# Substitutions in a minibinder against a TF-B3 domain protein

The target is a TF-B3 domain-containing protein from Lithocarpus litseifolius, and the sequence here may cover just one domain of it. The site is mostly a face of beta strands, bordered by a loop and short helical stretches, with aromatic, polar and charged side chains close together.

Target sequence: MKKKITVSDIDSLSRLLIAKDLVKEHILPQWETSFIEGIKDGVVVAIWDFDTMTEHQLRFKQWSSNESCVFNGMWNRDFVSRRQLKVGDEIGLFWDQSNSRFNFSVLNRASSN

Starting minibinder, 63 residues: MDKKIIQRAFDKLEKEVEDYKAGKQMDAENLLFQAERMLVFLKKEGFPDSAIKAAEKMIKEVQ

The binder faces the site mainly with its first two helices and the loop between them. Every structure and binding effect below is computed, with nothing measured. Each trial modifies the working design, meaning the best binder so far, and is compared with it.

## Trial 1: R37K/K44Y

Binder Arg37, in helix 2, packs against target Phe50, Ser105 and Leu107, forms a salt bridge with Asp51, and hydrogen bonds to Ser105 and the Val106 backbone. Binder Lys44 only grazes Asp51.

Predicted affinity falls sharply, and no reliable pose emerges. Lysine keeps the charge but lacks arginine's flat guanidinium group, which can donate hydrogen bonds in several directions. That may explain the loss, though K44Y could contribute.

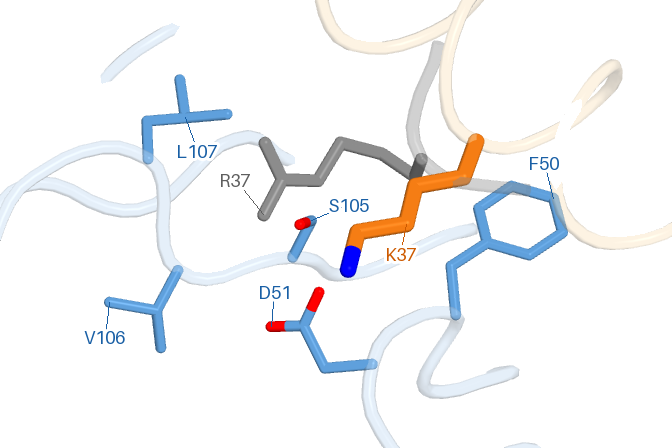
R37K near target Phe50, Asp51 and Ser105, with the old side chain in gray, the new one in orange and target residues in blue. Only one of the repeated predictions is pictured each time, with dashes for its possible hydrogen bonds; some don't hold up in repeat predictions, and the text doesn't count them.

## Trial 2: Q25E/Q34L

Gln25, in the binder's loop, hydrogen bonds to target Ser98. Gln34, in helix 2, lies against target Phe50 and Asn103 and hydrogen bonds to Asp96.

The variant underperforms in silico, and its placement is uncertain. Both substitutions remove an amide that can donate hydrogen bonds, so either could be responsible.

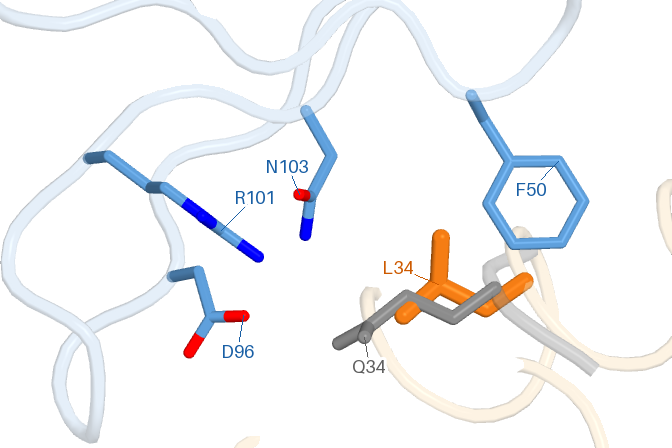
Q34L among target Phe50, Asp96, Arg101 and Asn103.

## Trial 3: Q34L/M38W

The same substitution at Gln34, the partner of target Asp96, now comes with one at binder Met38, which rests on target Met53.

This pair is expected to hurt badly, and the complex cannot be modelled with confidence. The drop exceeds that in trial 2, hinting that rigid, bulky tryptophan fits poorly where flexible methionine sits.

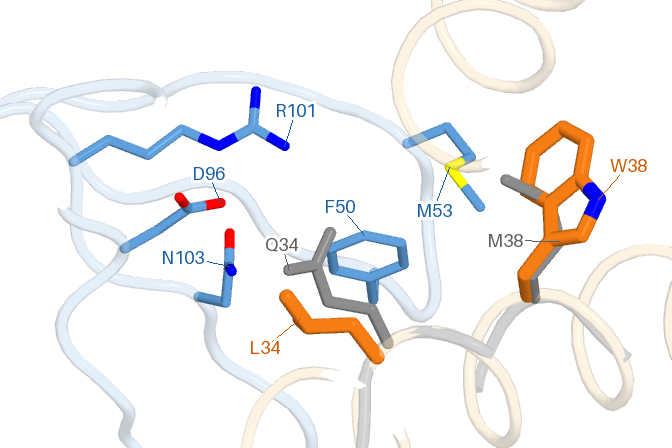
Q34L/M38W overlaid on the earlier design's pose, with target Phe50, Met53 and Asp96.

## Trial 4: R37L/F41A

Binder Arg37 ties target Asp51 to the strand around Ser105. One helical turn along, binder Phe41 covers target Asp51, Thr52 and Met53.

Predicted affinity falls, with no dependable pose. Leucine cannot form arginine's polar bonds and alanine offers little packing surface, but their shares of the loss cannot be separated.

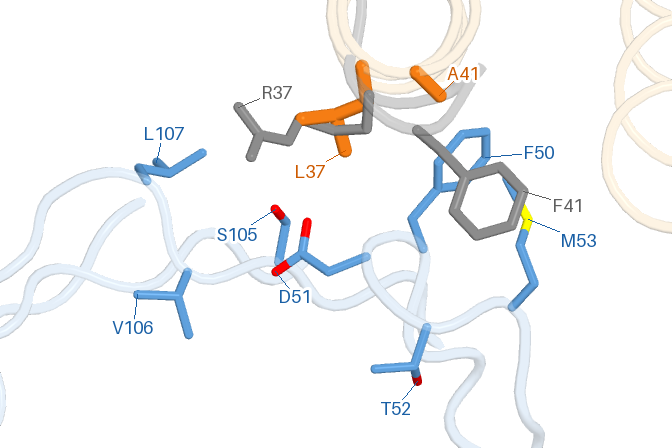
R37L/F41A beside target Phe50, Asp51, Met53 and Ser105.

## Trial 5: I5A/R37A

Ile5, in the binder's first helix, just brushes target Trp48 and Met53. Arg37 has its salt bridge to target Asp51 and the surrounding hydrogen bonds.

The double alanine variant underperforms by a wide margin in silico and has no clear binding position. Arg37 has far more contact to lose, making it the likelier cause.

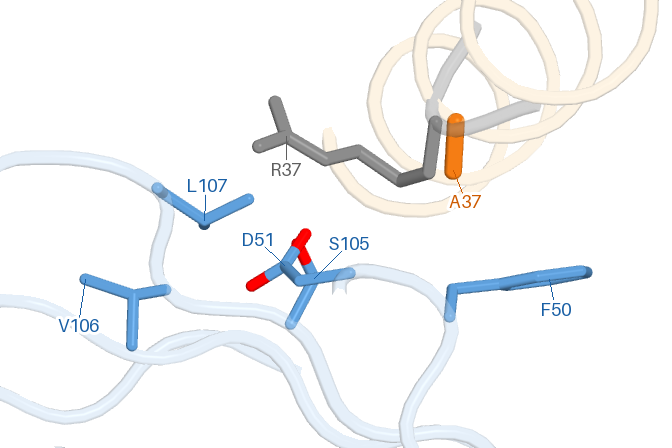
R37A with target Phe50, Asp51, Ser105 and Leu107.

## Trial 6: A9D

Binder Ala9, in helix 1, makes only glancing contact with target Trp48 and Met53.

The substitution is expected to hurt. There is no trustworthy pose to inspect, but aspartate holds its charge close to the backbone, perhaps beside these nonpolar residues without a partner in reach. It also favors helices less than alanine does.

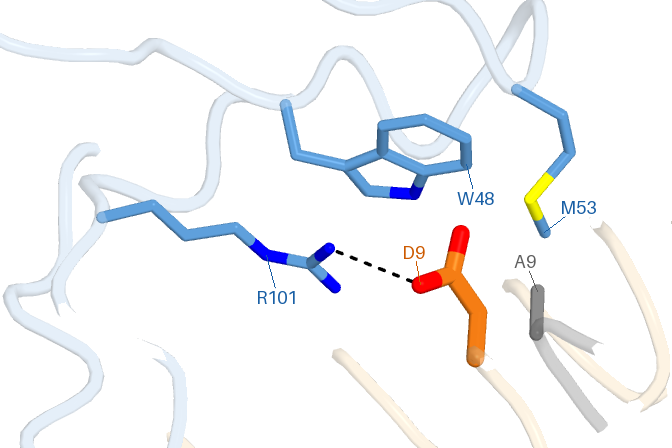
A9D near target Trp48, Met53 and Arg101.

## Trial 7: Q34L

Here the substitution at binder Gln34, which touches target Phe50, Asn103 and Asp96, is tried alone.

Predicted affinity drops, and the pose is again uncertain. Leucine is similar in size but cannot hydrogen bond to Asp96, so this spot seems to need a polar tip. Q34L alone could therefore account for trial 2.

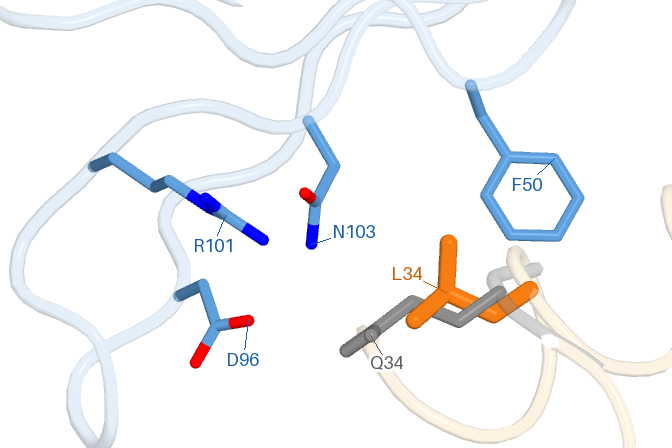
Q34L alone, with target Phe50, Asp96 and Asn103.

## Trial 8: F33T

Binder Phe33, in helix 2, spreads over the target's strands at Gly92, Phe94, Asn103, Phe104, Ser105 and Leu107.

The variant underperforms heavily in silico, with no convincing placement. Small, beta-branched threonine probably leaves much of this patch uncovered, and it is also a poorer helix former.

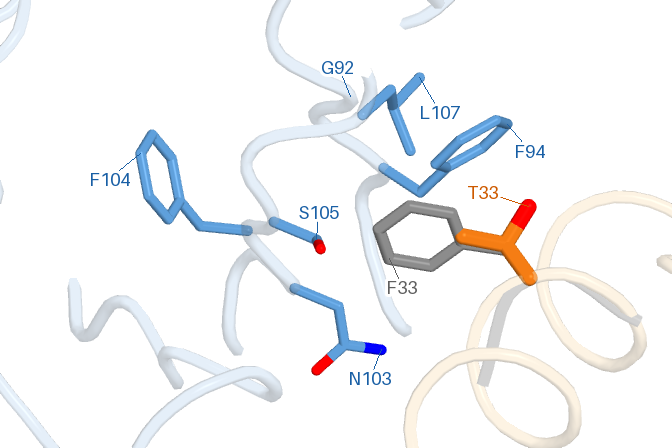
F33T overlaid on the earlier design's pose, with target Phe94, Asn103, Ser105 and Leu107.

## Trial 9: D27F

Asp27, in the binder's loop, has only marginal contact with target Gln30 and Trp95.

Predicted affinity falls, and no pose is well supported. The contacts do not explain this. Aspartate often caps the start of a helix, so the cost might lie within the binder.

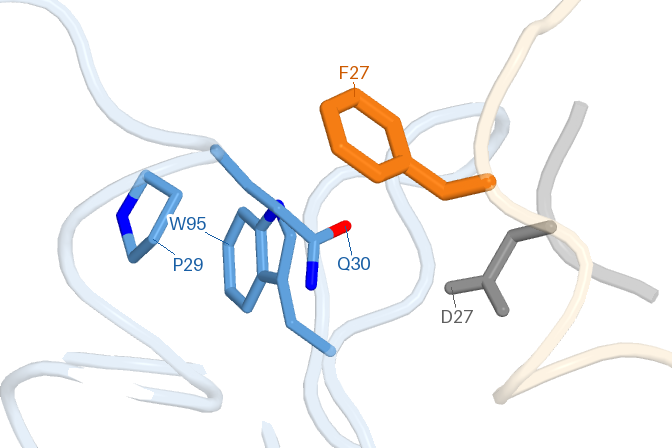
D27F near target Pro29, Gln30 and Trp95.

## Trial 10: Q34N/F41N

Binder Gln34 reaches target Asp96, while binder Phe41 lies on the target loop from Asp51 to Met53.

Together the substitutions are expected to hurt severely, and the binder's position is unresolved. Asparagine may be too short at position 34 and too polar at 41, and two asparagines could also weaken the helix.

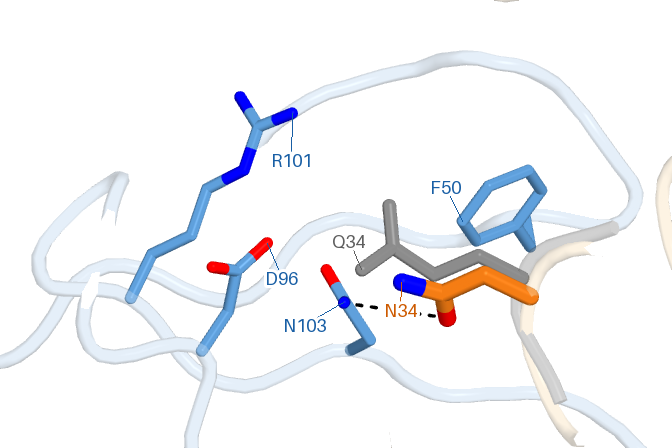
Q34N with target Phe50, Asp96 and Asn103.

## Trial 11: N30S/R37N

Binder Asn30, early in helix 2, touches target Phe94 and hydrogen bonds to Asn103. Arg37 bridges target Asp51 and Ser105.

Predicted affinity falls steeply, without a reliable pose. Asparagine has neither arginine's reach nor its charge. Every variant lacking Arg37 has lost ground, which suggests it matters, although each carries a second substitution.

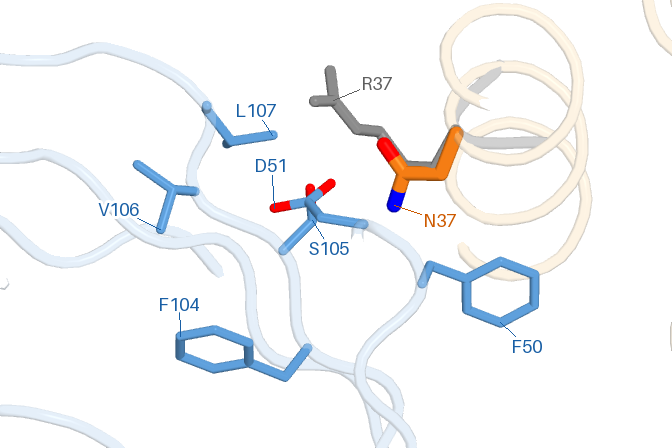
R37N overlaid on the earlier design's pose, with target Phe50, Asp51 and Ser105.

## Trial 12: A9E/E18D

Both positions are in the binder's first helix. Ala9 skims target Trp48 and Met53, and Glu18 has no lasting target contact.

This variant strongly outperforms the working design in silico and replaces it, so both substitutions carry forward. Glu9 packs against Trp48 and forms a salt bridge with target Arg101, and binder Ile5 now settles on Trp48 too. Asp18 has no steady contact either, so A9E is the likely source of the gain, though it is not tested alone. Glutamate's extra methylene may provide the reach that aspartate lacks in trial 6.

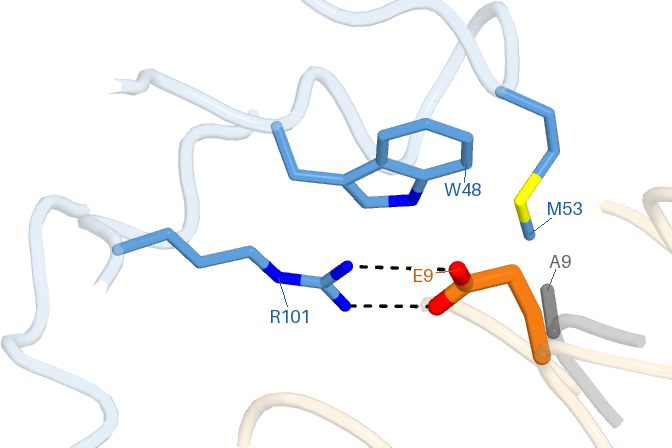
A9E with target Trp48, Met53 and Arg101.

## Trial 13: E29L/F33R

Binder Glu29 leans on target Phe94, and binder Phe33 covers that ring and the neighboring strand.

The pair is expected to hurt greatly, and the model finds no firm placement. Arginine is large, but it would put a charge on a patch with no acidic side chain. That fits the loss with F33T, although E29L may add to it.

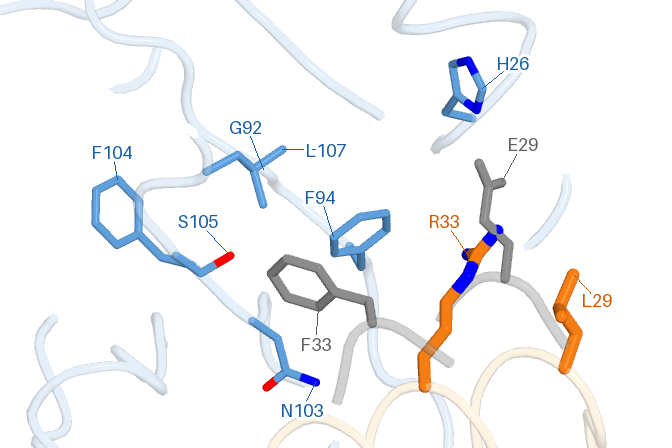
E29L/F33R with target His26, Phe94, Asn103 and Leu107.

## Trial 14: D27E/F41E

Binder Asp27 sits at the fringe of target Gln30 and Trp95. In the current working design, Phe41 contacts target Asp51 and Met53.

Predicted affinity drops a long way. Glu27 packs on Gln30, Glu41 keeps only Met53, and binder Met1 also meets Met53. However, binder Arg37 loses Leu107 and its bond to the Val106 backbone, and binder Met38 leaves Met53. A new negative charge near Asp51 plausibly unsettles this end of the interface, though D27E is not ruled out.

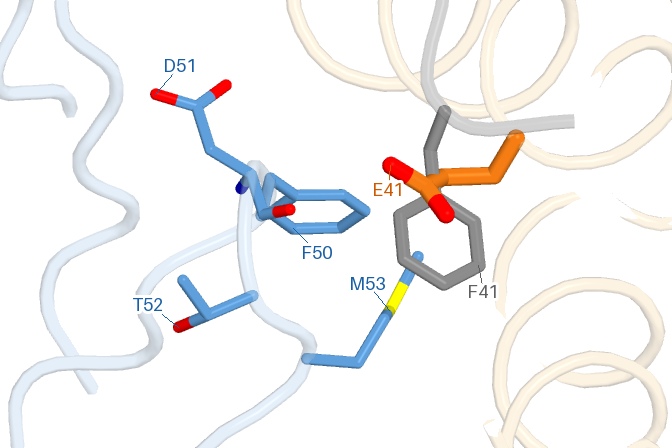
F41E beside target Phe50, Asp51, Thr52 and Met53.

## Trial 15: N30M/F33M

Binder Asn30 and Phe33 both touch target Phe94. Asn30 also hydrogen bonds to Asn103, while Phe33 extends across to Leu107.

The variant underperforms markedly in silico. Met30 contacts Phe94 and Asp96, but Met33 retains only Phe94, and binder Lys44 loses a hydrogen bond to the target's Asp51 backbone. The shrunken footprint at position 33 is the probable cause, since a flexible hydrophobic chain covers less than a flat ring.

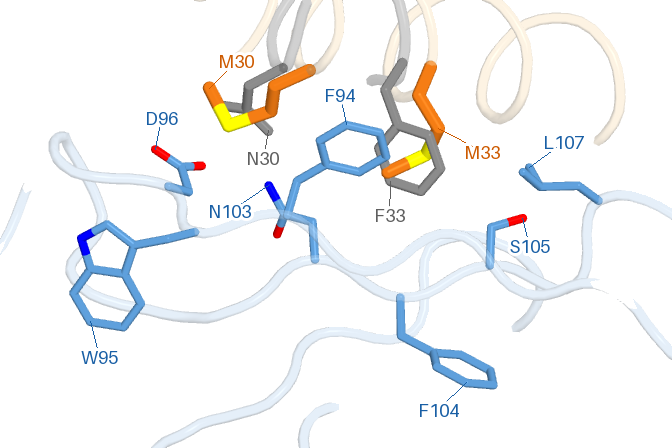
N30M/F33M with target Phe94, Asp96, Asn103 and Leu107.

## Trial 16: N30L

Binder Asn30, with its contact to target Phe94 and hydrogen bond to Asn103, is now replaced on its own.

Predicted affinity rises, and N30L joins the working design. Leu30 packs against Phe94 and Asp96, while binder Gln34 takes over hydrogen bonding to Asn103. Binder Glu16 moves away from target Asp96, a like charge, and switches its hydrogen bond from Asn99 to Ser98. Binder Lys12 picks up Asn99, and Phe33 loses target Gly92.

Leucine probably suits both the aromatic neighbor and the helix better than asparagine does. Since Met30 touches the same residues, this also points toward F33M as the trouble in trial 15.

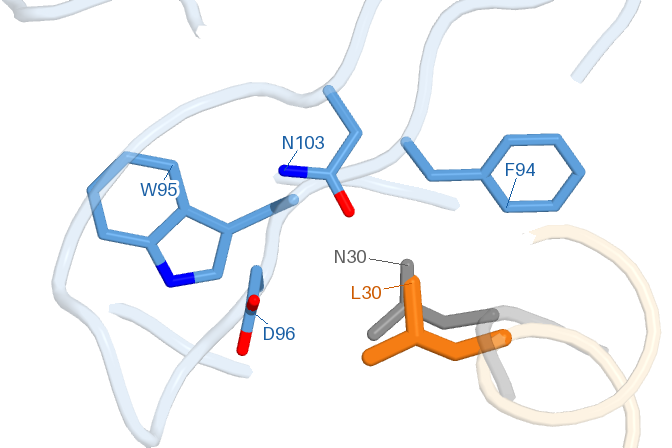
N30L with target Phe94, Trp95, Asp96 and Asn103.

## Trial 17: E9D

Binder Glu9 lies against target Trp48 and pairs with Arg101. The substitution shortens it by one methylene.

Predicted affinity falls sharply. Asp9 still touches Trp48, but the salt bridge is gone. Binder Lys12 is no longer near the like-charged Arg101, which evidently does not compensate. As in trial 6, the acid seems too short, supporting Glu9 as the source of the gain in trial 12.

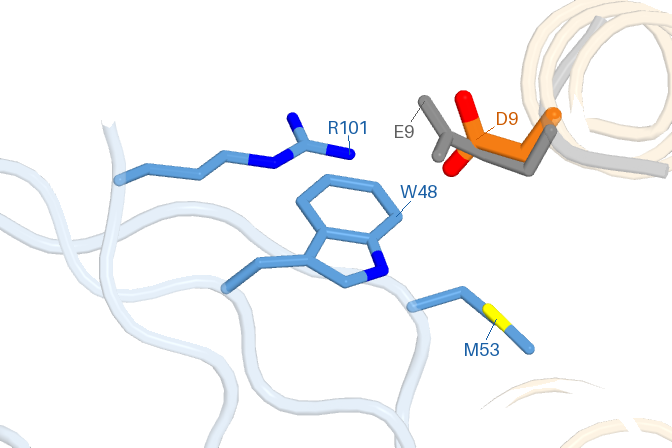
E9D with target Trp48, Met53 and Arg101.

## Trial 18: I6S

Binder Ile6, in helix 1, packs against target Met53.

The substitution is expected to hurt a great deal. Ser6 scarcely reaches Met53, which binder Glu9 now contacts. Binder Glu16 loses its bond to target Ser98 and returns close to Asp96. Removing the hydrophobic contact apparently lets helix 1 shift, with effects several turns away.

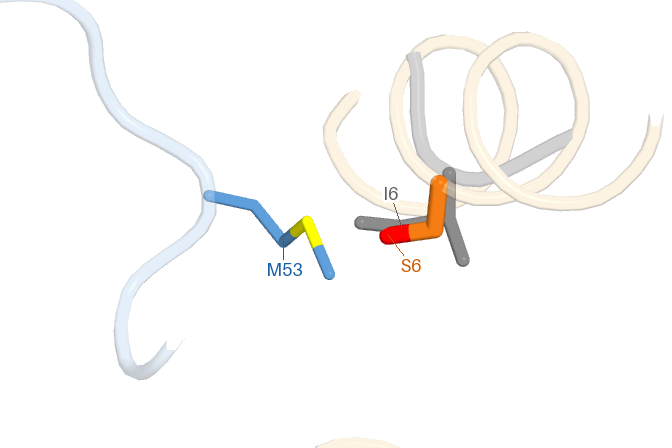
I6S beside target Met53.

## Trial 19: F41L

At this stage, binder Phe41 packs only against target Met53.

Predicted affinity is essentially unchanged, so the working design keeps Phe41. Leu41 holds the Met53 contact. Binder Met1 gains target Thr52 and Met53, and Ile5 gains Met53, while Ile6 loses it and the hydrogen bonds from Lys12 and Glu16 to target Asn99 and Ser98 disappear. These changes seem to balance, suggesting that position 41 needs hydrophobic bulk but no ring.

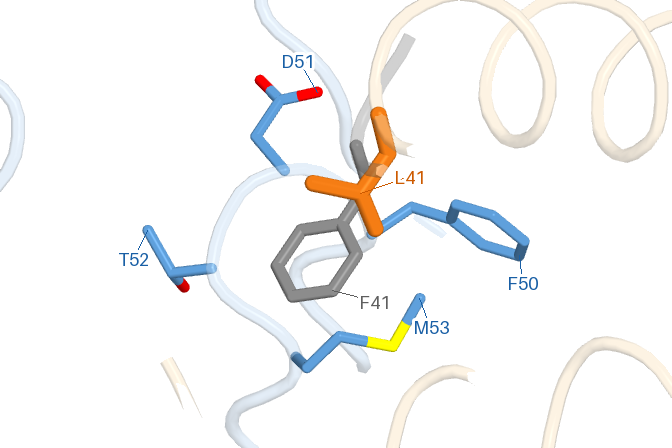
F41L beside target Phe50, Asp51, Thr52 and Met53.

## The resulting design

The best design carries A9E/E18D/N30L. It far outperforms the starting binder in silico, and its interface is modelled with confidence.

Final sequence: MDKKIIQREFDKLEKEVDDYKAGKQMDAELLLFQAERMLVFLKKEGFPDSAIKAAEKMIKEVQ

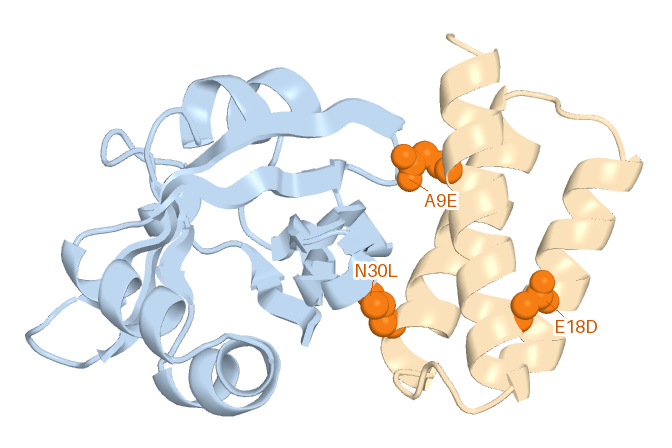
The whole final complex, with the target in pale blue, the binder in pale orange and the A9E/E18D/N30L side chains as orange spheres.

## What this target wants from a binder

Along the binder's second helix, the predictions favor leucine at 30 and a flat aromatic ring at 33, both against target Phe94. Position 34 does best with glutamine, whose amide reaches target Asp96 and Asn103. Arginine appears to suit 37, where it links target Asp51 and Ser105 while packing on Phe50 and Leu107, although that evidence comes entirely from paired substitutions.

On the first helix, they favor glutamate at 9, long enough to lie against target Trp48 and reach Arg101. Target Met53 is best met by hydrophobic side chains: Ile6, Met38, and either phenylalanine or leucine at 41.

The predictions argue against aspartate at 9, serine at 6, phenylalanine at 27 and leucine at 34. With less certainty, they also disfavor any non-aromatic residue at 33, replacing Arg37, tryptophan at 38, and small, polar or acidic residues at 41. Matching charge or hydrophobicity appears insufficient at the central positions, where a side chain also needs the length and shape to meet its partners.